Student: The target is a DUF305 domain-containing protein from Halomonas, possibly just one domain of it: MPTYTGDPDVDFAQGMIPHHEGAIAMAEIVLAHGEDDEIRQLAEDIIAAQESEIAFLKGWLKRHGY

The starting design is an antibody Fv: VH: EVQLVESGGGLVQPGGSLRLSCAASEFTLSKFLMSWVRQAPGKGLEWVSVIIREDNTYYADSVKGRFTISRDSSKNTLYLQMNSLRAEDTAVYYCARLPFYYPKDYWGQGTLVTVSS VL: DIQMTQPPSPLFASVGDRVTITCRASQSVDDSLAWYQQKPGKAPKLLIYKASNLASGVPSRFSGSGSETEFTLTISSLQPDDFATYYCQQFFDFPYTFGQGTKVEIK

Backbone model:
């Protein structure tokens, strides 16, 4: 868990990146080994959305000096 | 099968403008990070721009202020508006879906932009 | 901007050689690094994502290693199809810069 700064915006941004990376890792397992088309489609959507959010959060942190 | 097809390249004079299009098929373009990558003749790859959500865009320093990435969800198409073109912008421009955590990339075939007098 | 530095081209090798290509980042990029192969007249193709994960359909002779600032692409036994140019790209921070490329040529 990242070190809390006490700023809830910063703490949210820093904390959500590793949570998103974990969710992506689970989704990648489904894409590699899963057999159900509906779950595989959801996994792909999760990866796409959370990669975009990680990129946004990293950019936001940089703009705010983190 | 996922496909990306670029169009709109051509010959343009310095200071001119050009708009590149990238039509996507077999996936919803607005769900993904979408990038433009260019390669000058005989040179390496250069990242140009990315759109991560409809209101969030990022650019290489060499094009910032002159190029604008955008997309039209109703046409499933990515755009690169290129203004104030310079000779050093001469390159093949690729549209790409580069998922950094995903084991498969997709690229178009590229479209050539030549900026010359 | 984060600069990515690769060995100068060309890198000469023979079929069967173990080939290593390094990529150095000007600051830590954690494991946010990809490797691409490109042949003349073709778009690049992903080989390795997240520093060490093999992309879909890529032969197992390719592997990636490293973290933070130093990364290595390894071809365990070079095949004729592997004569190409190889690029690293970081995804840690905008702009998502590429290395300048390393062309592997026949010795």
């Amino acid at each position: 868990m990242p070190t809390y700064t006490g700023d809830p915006d910063v703490d949210f941004a820093q904390g959500m990146i590793p949570h998103h990376e974990g969710a992506i890792a689970m989704a990648e397992i489904v894409l590699a080994h899963g057999e159900d088309d509906e779950i595989r489609q959801l996994a792909e959507d999760i990866i796409a959305a959370q990669e975009s959010e990680i990129a946004f959060l990293k950019g936001w942190l940089k703009r705010h000096g983190y | 099968e996922v496909q990306l097809v670029e169009s709109g390249g051509g010959l343009v004079q310095p200071g001119g403008s050009l708009r590149l299009s990238c039509a996507a098929s077999e996936f919803t373009l607005s769900k993904f990070l979408m990038s433009w990558v260019r390669q000058a003749p005989g040179k390496g790859l250069e990242w140009v721009s990315v759109i991560i959500r409809e209101d969030n865009t990022y650019y290489a320093d060499s094009v910032k202020g002159r190029f604008t990435i955008s997309r039209d969800s109703s046409k499933n198409t990515l755009y690169l508006q290129m203004n104030s073109l310079r000779a050093e912008d001469t390159a093949v421009y690729y549209c790409a879906r580069l998922p950094f955590y995903y084991p498969k990339d997709y690229w178009g075939q590229g479209t050539l932009v030549t900026v010359s007098s | 901007d984060i600069q990515m530095t690769q060995p100068p081209s060309p890198l000469f090798a023979s079929v069967g050689d173990r080939v290593t290509i390094t990529c150095r980042a000007s600051q830590s990029v954690d494991d946010s690094l990809a490797w691409y192969q490109q042949k003349p007249g073709k778009a690049p193709k992903l080989l390795i994502y997240k520093a060490s994960n093999l992309a879909s359909g890529v032969p197992s002779r390719f592997s990636g290693s490293g973290s933070e600032t130093e990364f290595t692409l390894t071809i365990s036994s070079l095949q004729p199809d592997d004569f190409a140019t190889y690029y690293c790209q970081q995804f840690f921070d905008f702009p998502y810069t590429f290395g300048q490329g390393t062309k592997v040529e026949i010795k």

How does it sit on the target?

Tutor: The structures and binding effects here are all computed predictions, not experimental findings. Numbering runs sequentially along each chain.

The antibody lies against a helical surface. In CDR-H3, heavy-chain Tyr101 rests against target Glu21, Ile24, Glu51 and Ile54, and heavy-chain Tyr102 against target Leu31 and Ile47. CDR-H2 covers target Ala55 and Phe56, CDR-H1 meets target Asp45 and Ala48, and the light chain reaches target Glu28 and Lys62.

Student: Heavy-chain Phe32, in CDR-H1, touches target Ala48. What does F32Y do?

Tutor: Predicted binding is about the same, so the starting design remains our template, the best design so far. Tyrosine keeps the Ala48 contact, and its hydroxyl finds no steady partner. Elsewhere, heavy-chain Tyr101 gains a hydrogen bond to target Lys58.

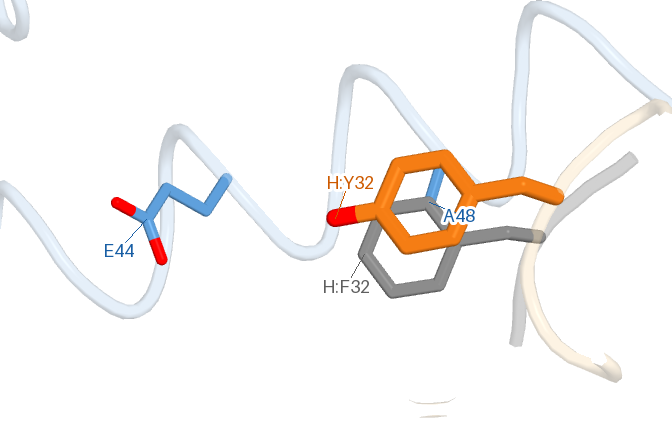
Heavy-chain F32Y near target Glu44 and Ala48, with the old side chain gray, the new one orange and target residues blue. Each close-up shows one of several predicted models, with close polar atoms joined by dashes; only those that persist from model to model count as bonds in the text.

Student: In CDR-H3, heavy-chain Pro99 grazes target Glu51, and heavy-chain Tyr102 lies against target Leu31 and Ile47. What about P99T/Y102R?

Tutor: That variant is a better predicted binder and becomes the template. Thr99 still only grazes Glu51. Arg102 gives up Leu31, keeps Ile47 and forms salt bridges with target Glu28 and Glu44. Arginine plausibly suits a hydrophobic patch flanked by acids, but the substitutions come together, so neither can take sole credit.

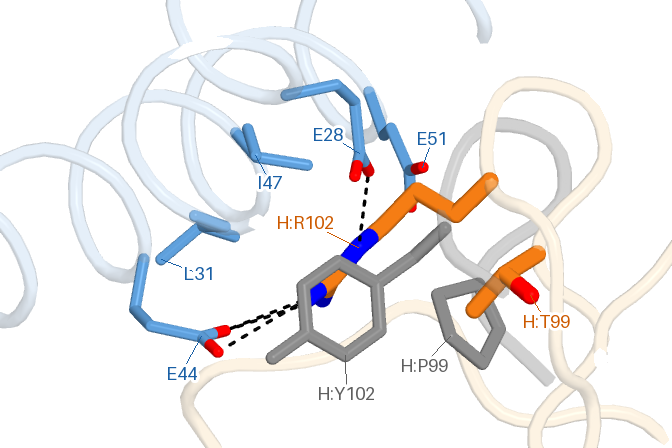
Heavy-chain P99T/Y102R with target Glu28, Leu31, Glu44, Ile47 and Glu51.

Student: Heavy-chain Glu54, in CDR-H2, has no consistent target contact. How does E54N fare?

Tutor: It is a comparable predicted binder and is not kept. Asn54 brushes target Phe56, while neighbouring heavy-chain Arg53 loses its packing against target Ser52 and its salt bridge to target Glu53. The loop's contacts seem to shift without net benefit.

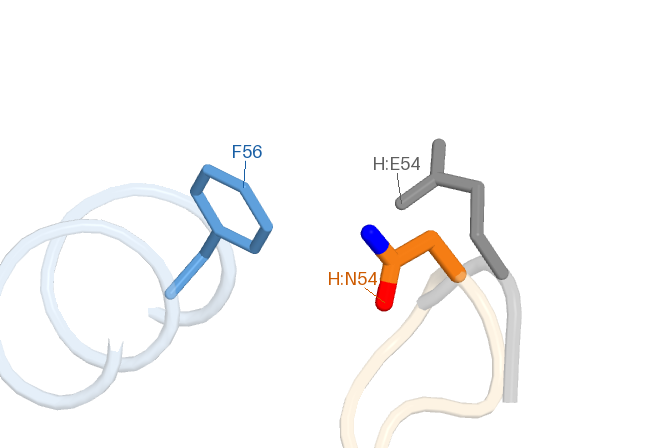
Heavy-chain E54N beside target Phe56.

Student: And heavy-chain T99S, where threonine lightly touches target Glu51?

Tutor: The prediction is essentially unchanged, so Thr99 stays. Serine hydrogen-bonds to Glu51, but both side chains offer a hydroxyl, which may make them interchangeable here.

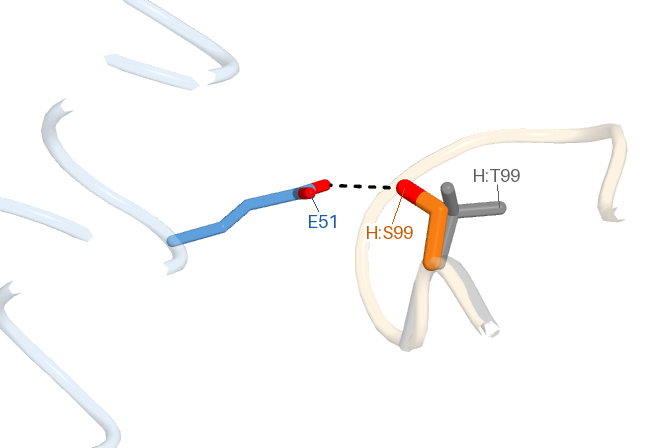
Heavy-chain T99S beside target Glu51.

Student: Heavy-chain Ile52, in CDR-H2, sits against target Ala55 and Phe56. What happens with I52L?

Tutor: It gives a better predicted binder and is carried forward. Leucine covers the same residues. Nearby, heavy-chain Glu54 now packs against target Ser52 and hydrogen-bonds to it, though it also approaches the like charge of target Glu53. Heavy-chain Arg53 loses its Ser52 packing and Glu53 salt bridge. Leucine's different branching may let the loop settle more comfortably.

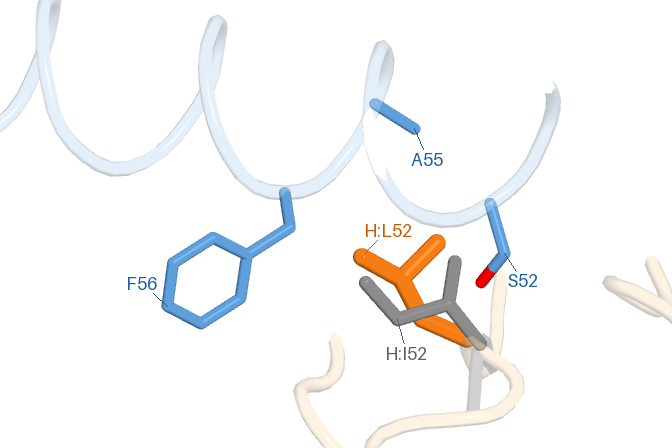
Heavy-chain I52L with target Ser52, Ala55 and Phe56.

Student: Heavy-chain Phe32 still rests on target Ala48. What does F32Y do in this template?

Tutor: Here the variant is a better predicted binder, and Tyr32 is kept. The ring stays on Ala48, and the hydroxyl now hydrogen-bonds to target Glu44. That bond is missing from the earlier F32Y variant, which suggests that the intervening substitutions bring a partner within reach.

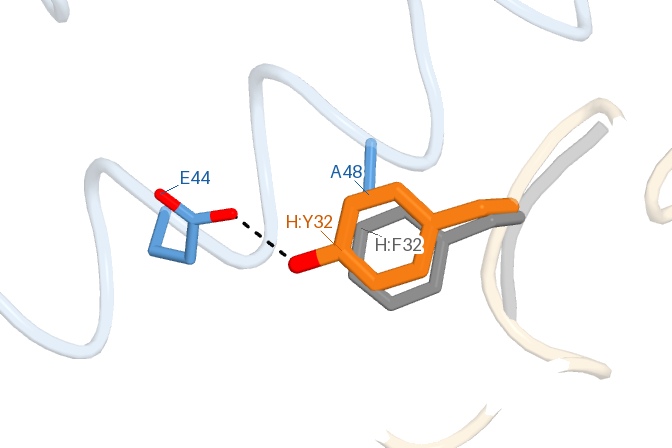
Heavy-chain F32Y with target Glu44 and Ala48.

Student: Light-chain Phe91, in CDR-L3, has a backbone hydrogen bond with target Lys58. What about F91M?

Tutor: Predicted binding holds level, and the template stands. Methionine only skims Lys58. Contacts shift elsewhere, with heavy-chain Tyr101 exchanging a hydrogen bond to target Lys58 for one to target Glu21, so gains and losses may cancel.

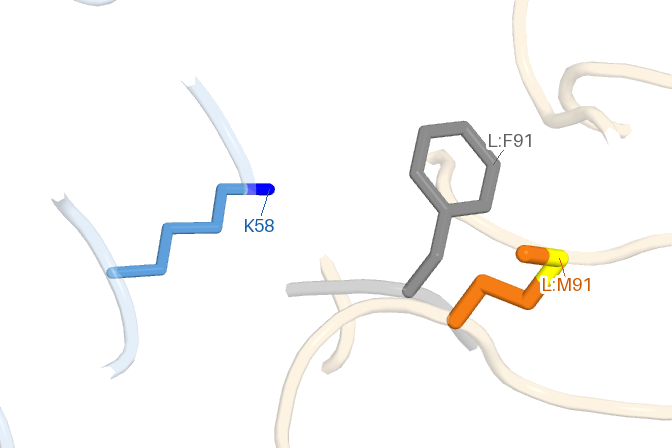
Light-chain F91M beside target Lys58.

Student: Heavy-chain Glu54 now hydrogen-bonds to target Ser52, packs against it and target Phe56, and lies near target Glu53. What does E54H do?

Tutor: It makes a poorer predicted binder, so Glu54 stays. Histidine has no lasting contact with the target. Losing the hydrogen bond and packing probably costs more than relieving the charge repulsion gains. The neutral E54N result comes from a template in which Glu54 has no such contacts to lose.

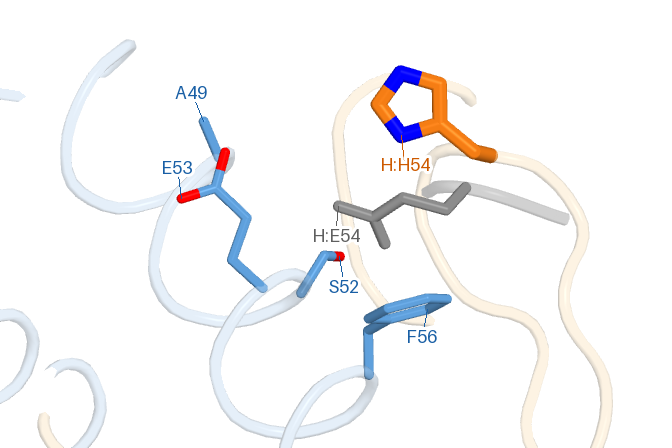
Heavy-chain E54H with target Ala49, Ser52, Glu53 and Phe56.

Student: Heavy-chain Asp105, in CDR-H3, makes no regular contact with the target. How does D105H turn out?

Tutor: This is a better predicted binder and the new template. His105 makes no regular contact either. Elsewhere, heavy-chain Leu33 gains packing against target Glu51 and Ser52, and heavy-chain Arg53 against Ser52. Heavy-chain Tyr32 loses its bond to target Glu44, and heavy-chain Tyr58 lets go of target Gly59 and Arg63. The contacts do not clearly explain the gain, though removing a negative charge may help against so acidic a surface.

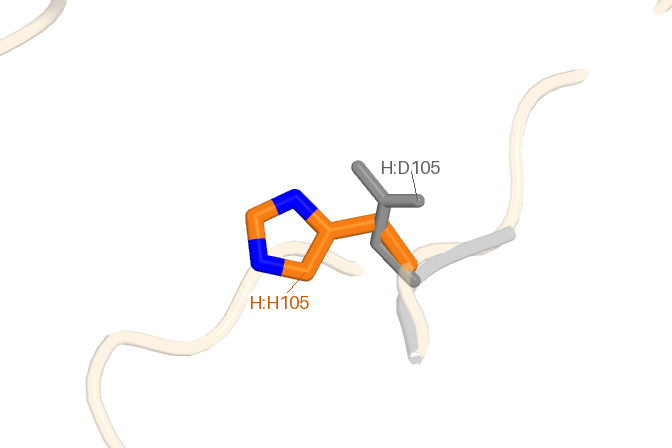
Heavy-chain D105H, with the old binder laid onto the new pose and no target residue close enough to draw.

Student: Heavy-chain Arg53 touches target Ala49 and Ser52, with a backbone hydrogen bond to the latter. Heavy-chain Phe100 has a backbone hydrogen bond to target Glu51. What about R53V/F100R?

Tutor: The pair yields a better predicted binder, and both are carried forward. Val53 keeps the Ser52 contacts but leaves Ala49. Arg100 retains the backbone bond and adds a salt bridge to target Glu21, despite lying near positively charged target Lys58. The bridge is a plausible contributor, but neither substitution is seen alone.

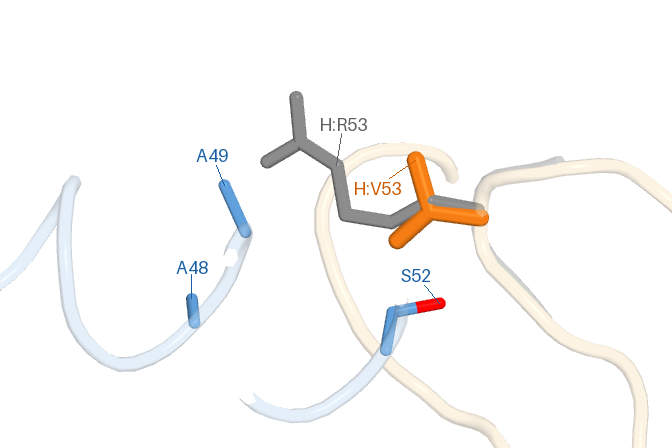
Heavy-chain R53V with target Ala48, Ala49 and Ser52.

Student: Light-chain Asp93, in CDR-L3, just brushes target Lys58 in this template. What follows from D93Q?

Tutor: The variant is a poorer predicted binder and is set aside. Glutamine has no steady contact. Aspartate may offer an attraction to the lysine that needs little direct touching, and a neutral amide would lose it.

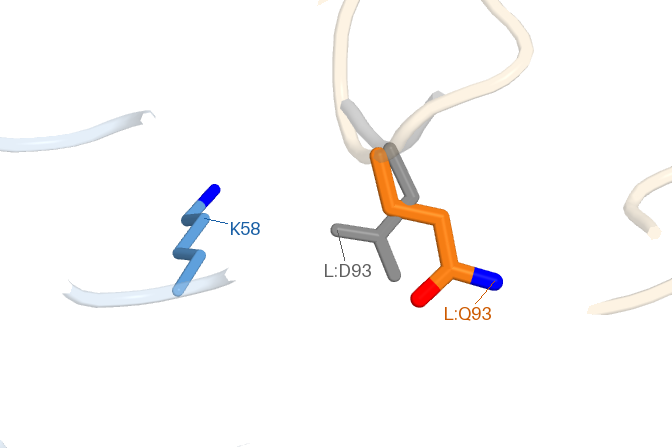
Light-chain D93Q near target Lys58.

Student: Heavy-chain Leu33, in CDR-H1, lies against target Glu51 and Ser52. What does L33N do?

Tutor: A poorer predicted binder results, so leucine stays. Asparagine touches Ser52 and hydrogen-bonds to it, but loses the Glu51 packing. The new bond probably cannot repay that loss and the cost of stripping water from an amide.

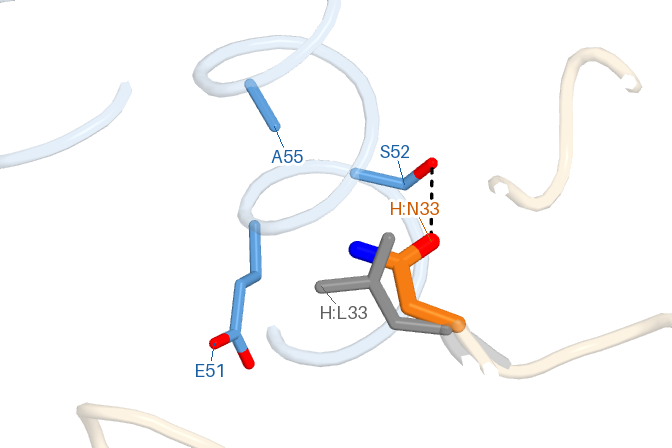
Heavy-chain L33N with target Glu51, Ser52 and Ala55.

Student: Heavy-chain Tyr101 now nestles among target Ile24, Glu28, Ile47 and Glu51. How does Y101R fare?

Tutor: It is a far poorer predicted binder and is dropped. Arginine forms salt bridges with target Glu21 and Glu28 and keeps much of the packing, but loses Ile47. Heavy-chain Leu33 also comes away from target Glu51. The site seems to favor a broad aromatic ring over added charge pairing.

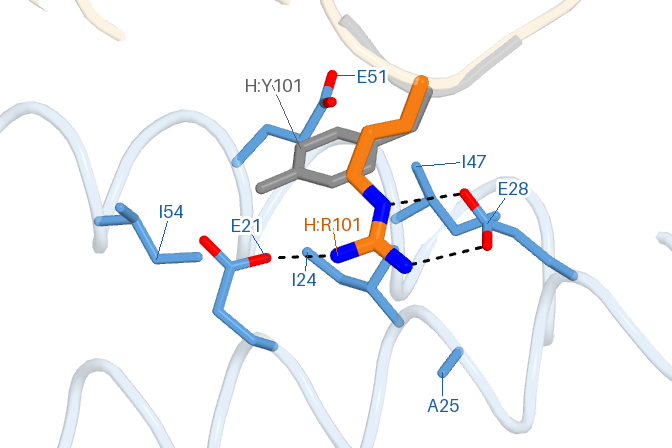
Heavy-chain Y101R among target Glu21, Ile24, Glu28, Ile47, Glu51 and Ile54.

Student: What about heavy-chain L33Y, replacing the leucine against target Glu51 and Ser52?

Tutor: That makes a far poorer predicted binder, and the template is unchanged. The complex cannot be placed reliably, so tyrosine's contacts are unknown. Its ring may simply be too large for the space.

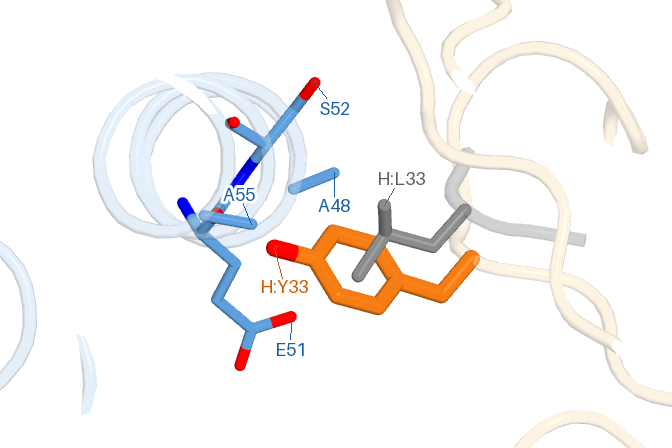
Heavy-chain L33Y with target Ala48, Glu51, Ser52 and Ala55.

Student: Heavy-chain Leu52 covers target Ala55 and Phe56. What happens with L52E?

Tutor: The variant is a much poorer predicted binder, so Leu52 remains. No trustworthy binding arrangement emerges from which to read contacts. A carboxylate is probably ill suited to this nonpolar patch, especially with target acids nearby.

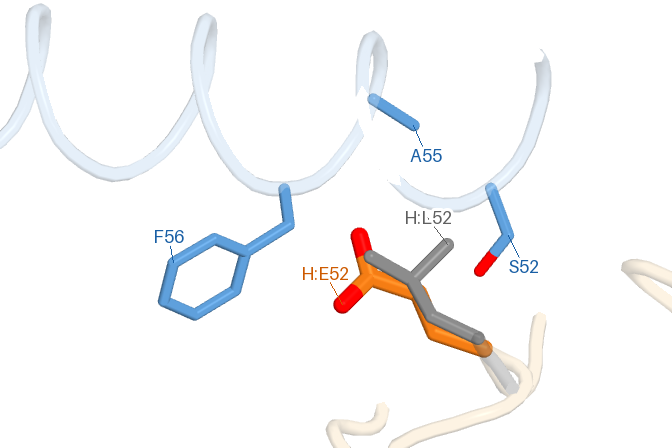
Heavy-chain L52E with target Ser52, Ala55 and Phe56.

Student: Light-chain Lys50, in CDR-L2, forms a salt bridge with target Glu28. And K50N?

Tutor: Predicted binding hardly moves, and the template keeps lysine. Asparagine loses the bridge and makes no stable replacement, suggesting that this charge pair contributes little overall.

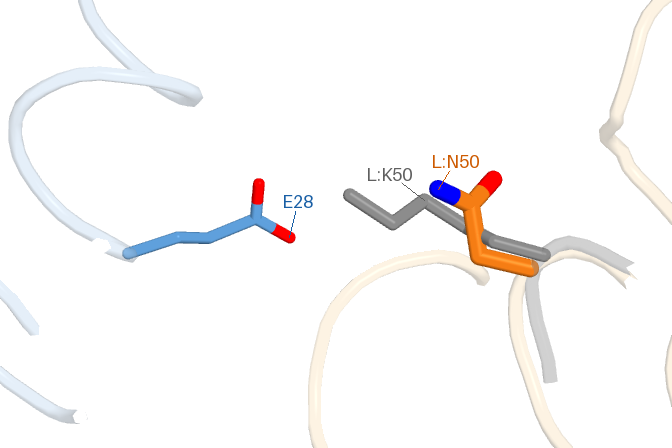
Light-chain K50N near target Glu28.

Student: What does heavy-chain Y101K do, replacing the ring against target Ile24, Glu28, Ile47 and Glu51?

Tutor: It gives a far poorer predicted binder and is not adopted. Lysine forms a salt bridge with target Glu21 but retains only the Ile24 packing, and heavy-chain Leu33 again loses target Glu51. As with arginine, a flexible cation appears unable to replace the ring.

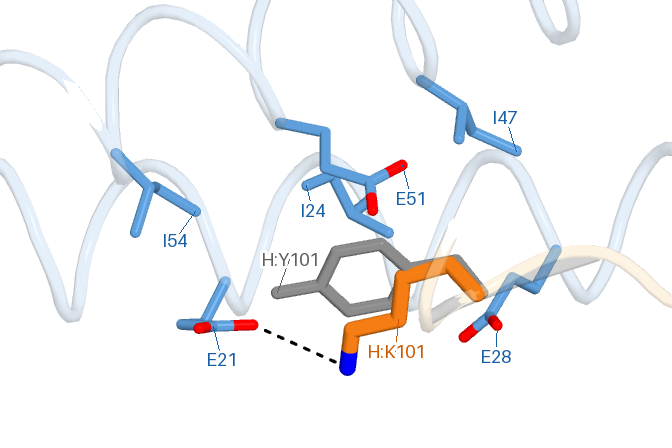
Heavy-chain Y101K among target Glu21, Ile24, Glu28, Ile47, Glu51 and Ile54.

Student: Which design comes out best overall?

Tutor: The one carrying heavy-chain F32Y/I52L/R53V/P99T/F100R/Y102R/D105H, with the light chain unchanged. It is a far better predicted binder than the start, and its interface is modelled with confidence.

Its sequence is: VH: EVQLVESGGGLVQPGGSLRLSCAASEFTLSKYLMSWVRQAPGKGLEWVSVILVEDNTYYADSVKGRFTISRDSSKNTLYLQMNSLRAEDTAVYYCARLTRYRPKHYWGQGTLVTVSS VL: DIQMTQPPSPLFASVGDRVTITCRASQSVDDSLAWYQQKPGKAPKLLIYKASNLASGVPSRFSGSGSETEFTLTISSLQPDDFATYYCQQFFDFPYTFGQGTKVEIK

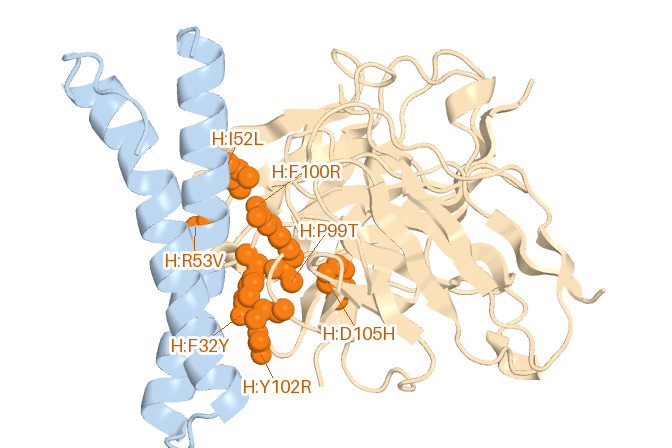
The whole final complex, with the target pale blue, the binder pale orange and side chains that differ from the start as orange spheres.

Student: So what does this target want from a binder?

Tutor: The predictions favor an interface carried mainly by the heavy chain, with close packing and positive charges beside it. They favor aromatic heavy-chain Tyr101 against target Ile24, Ile47 and Glu51, and medium-sized nonpolar side chains nearby: heavy-chain Leu33 against target Glu51 and Ser52, and heavy-chain Leu52 over target Ala55 and Phe56.

Around these, heavy-chain Arg100 and Arg102 pair with target Glu21 and Glu44 respectively, although each arrives with a second substitution. Heavy-chain Tyr32 covers target Ala48, heavy-chain Thr99 offers a small hydroxyl to target Glu51, and heavy-chain Glu54 hydrogen-bonds to target Ser52. The predictions also prefer histidine to aspartate at heavy-chain position 105, and favor keeping light-chain Asp93.

They disfavor arginine or lysine at heavy-chain position 101, a small polar or bulky aromatic residue at 33, an acid at 52 and histidine at 54. On this surface, an extra salt bridge or hydrogen bond is not expected to make up for lost packing at the core.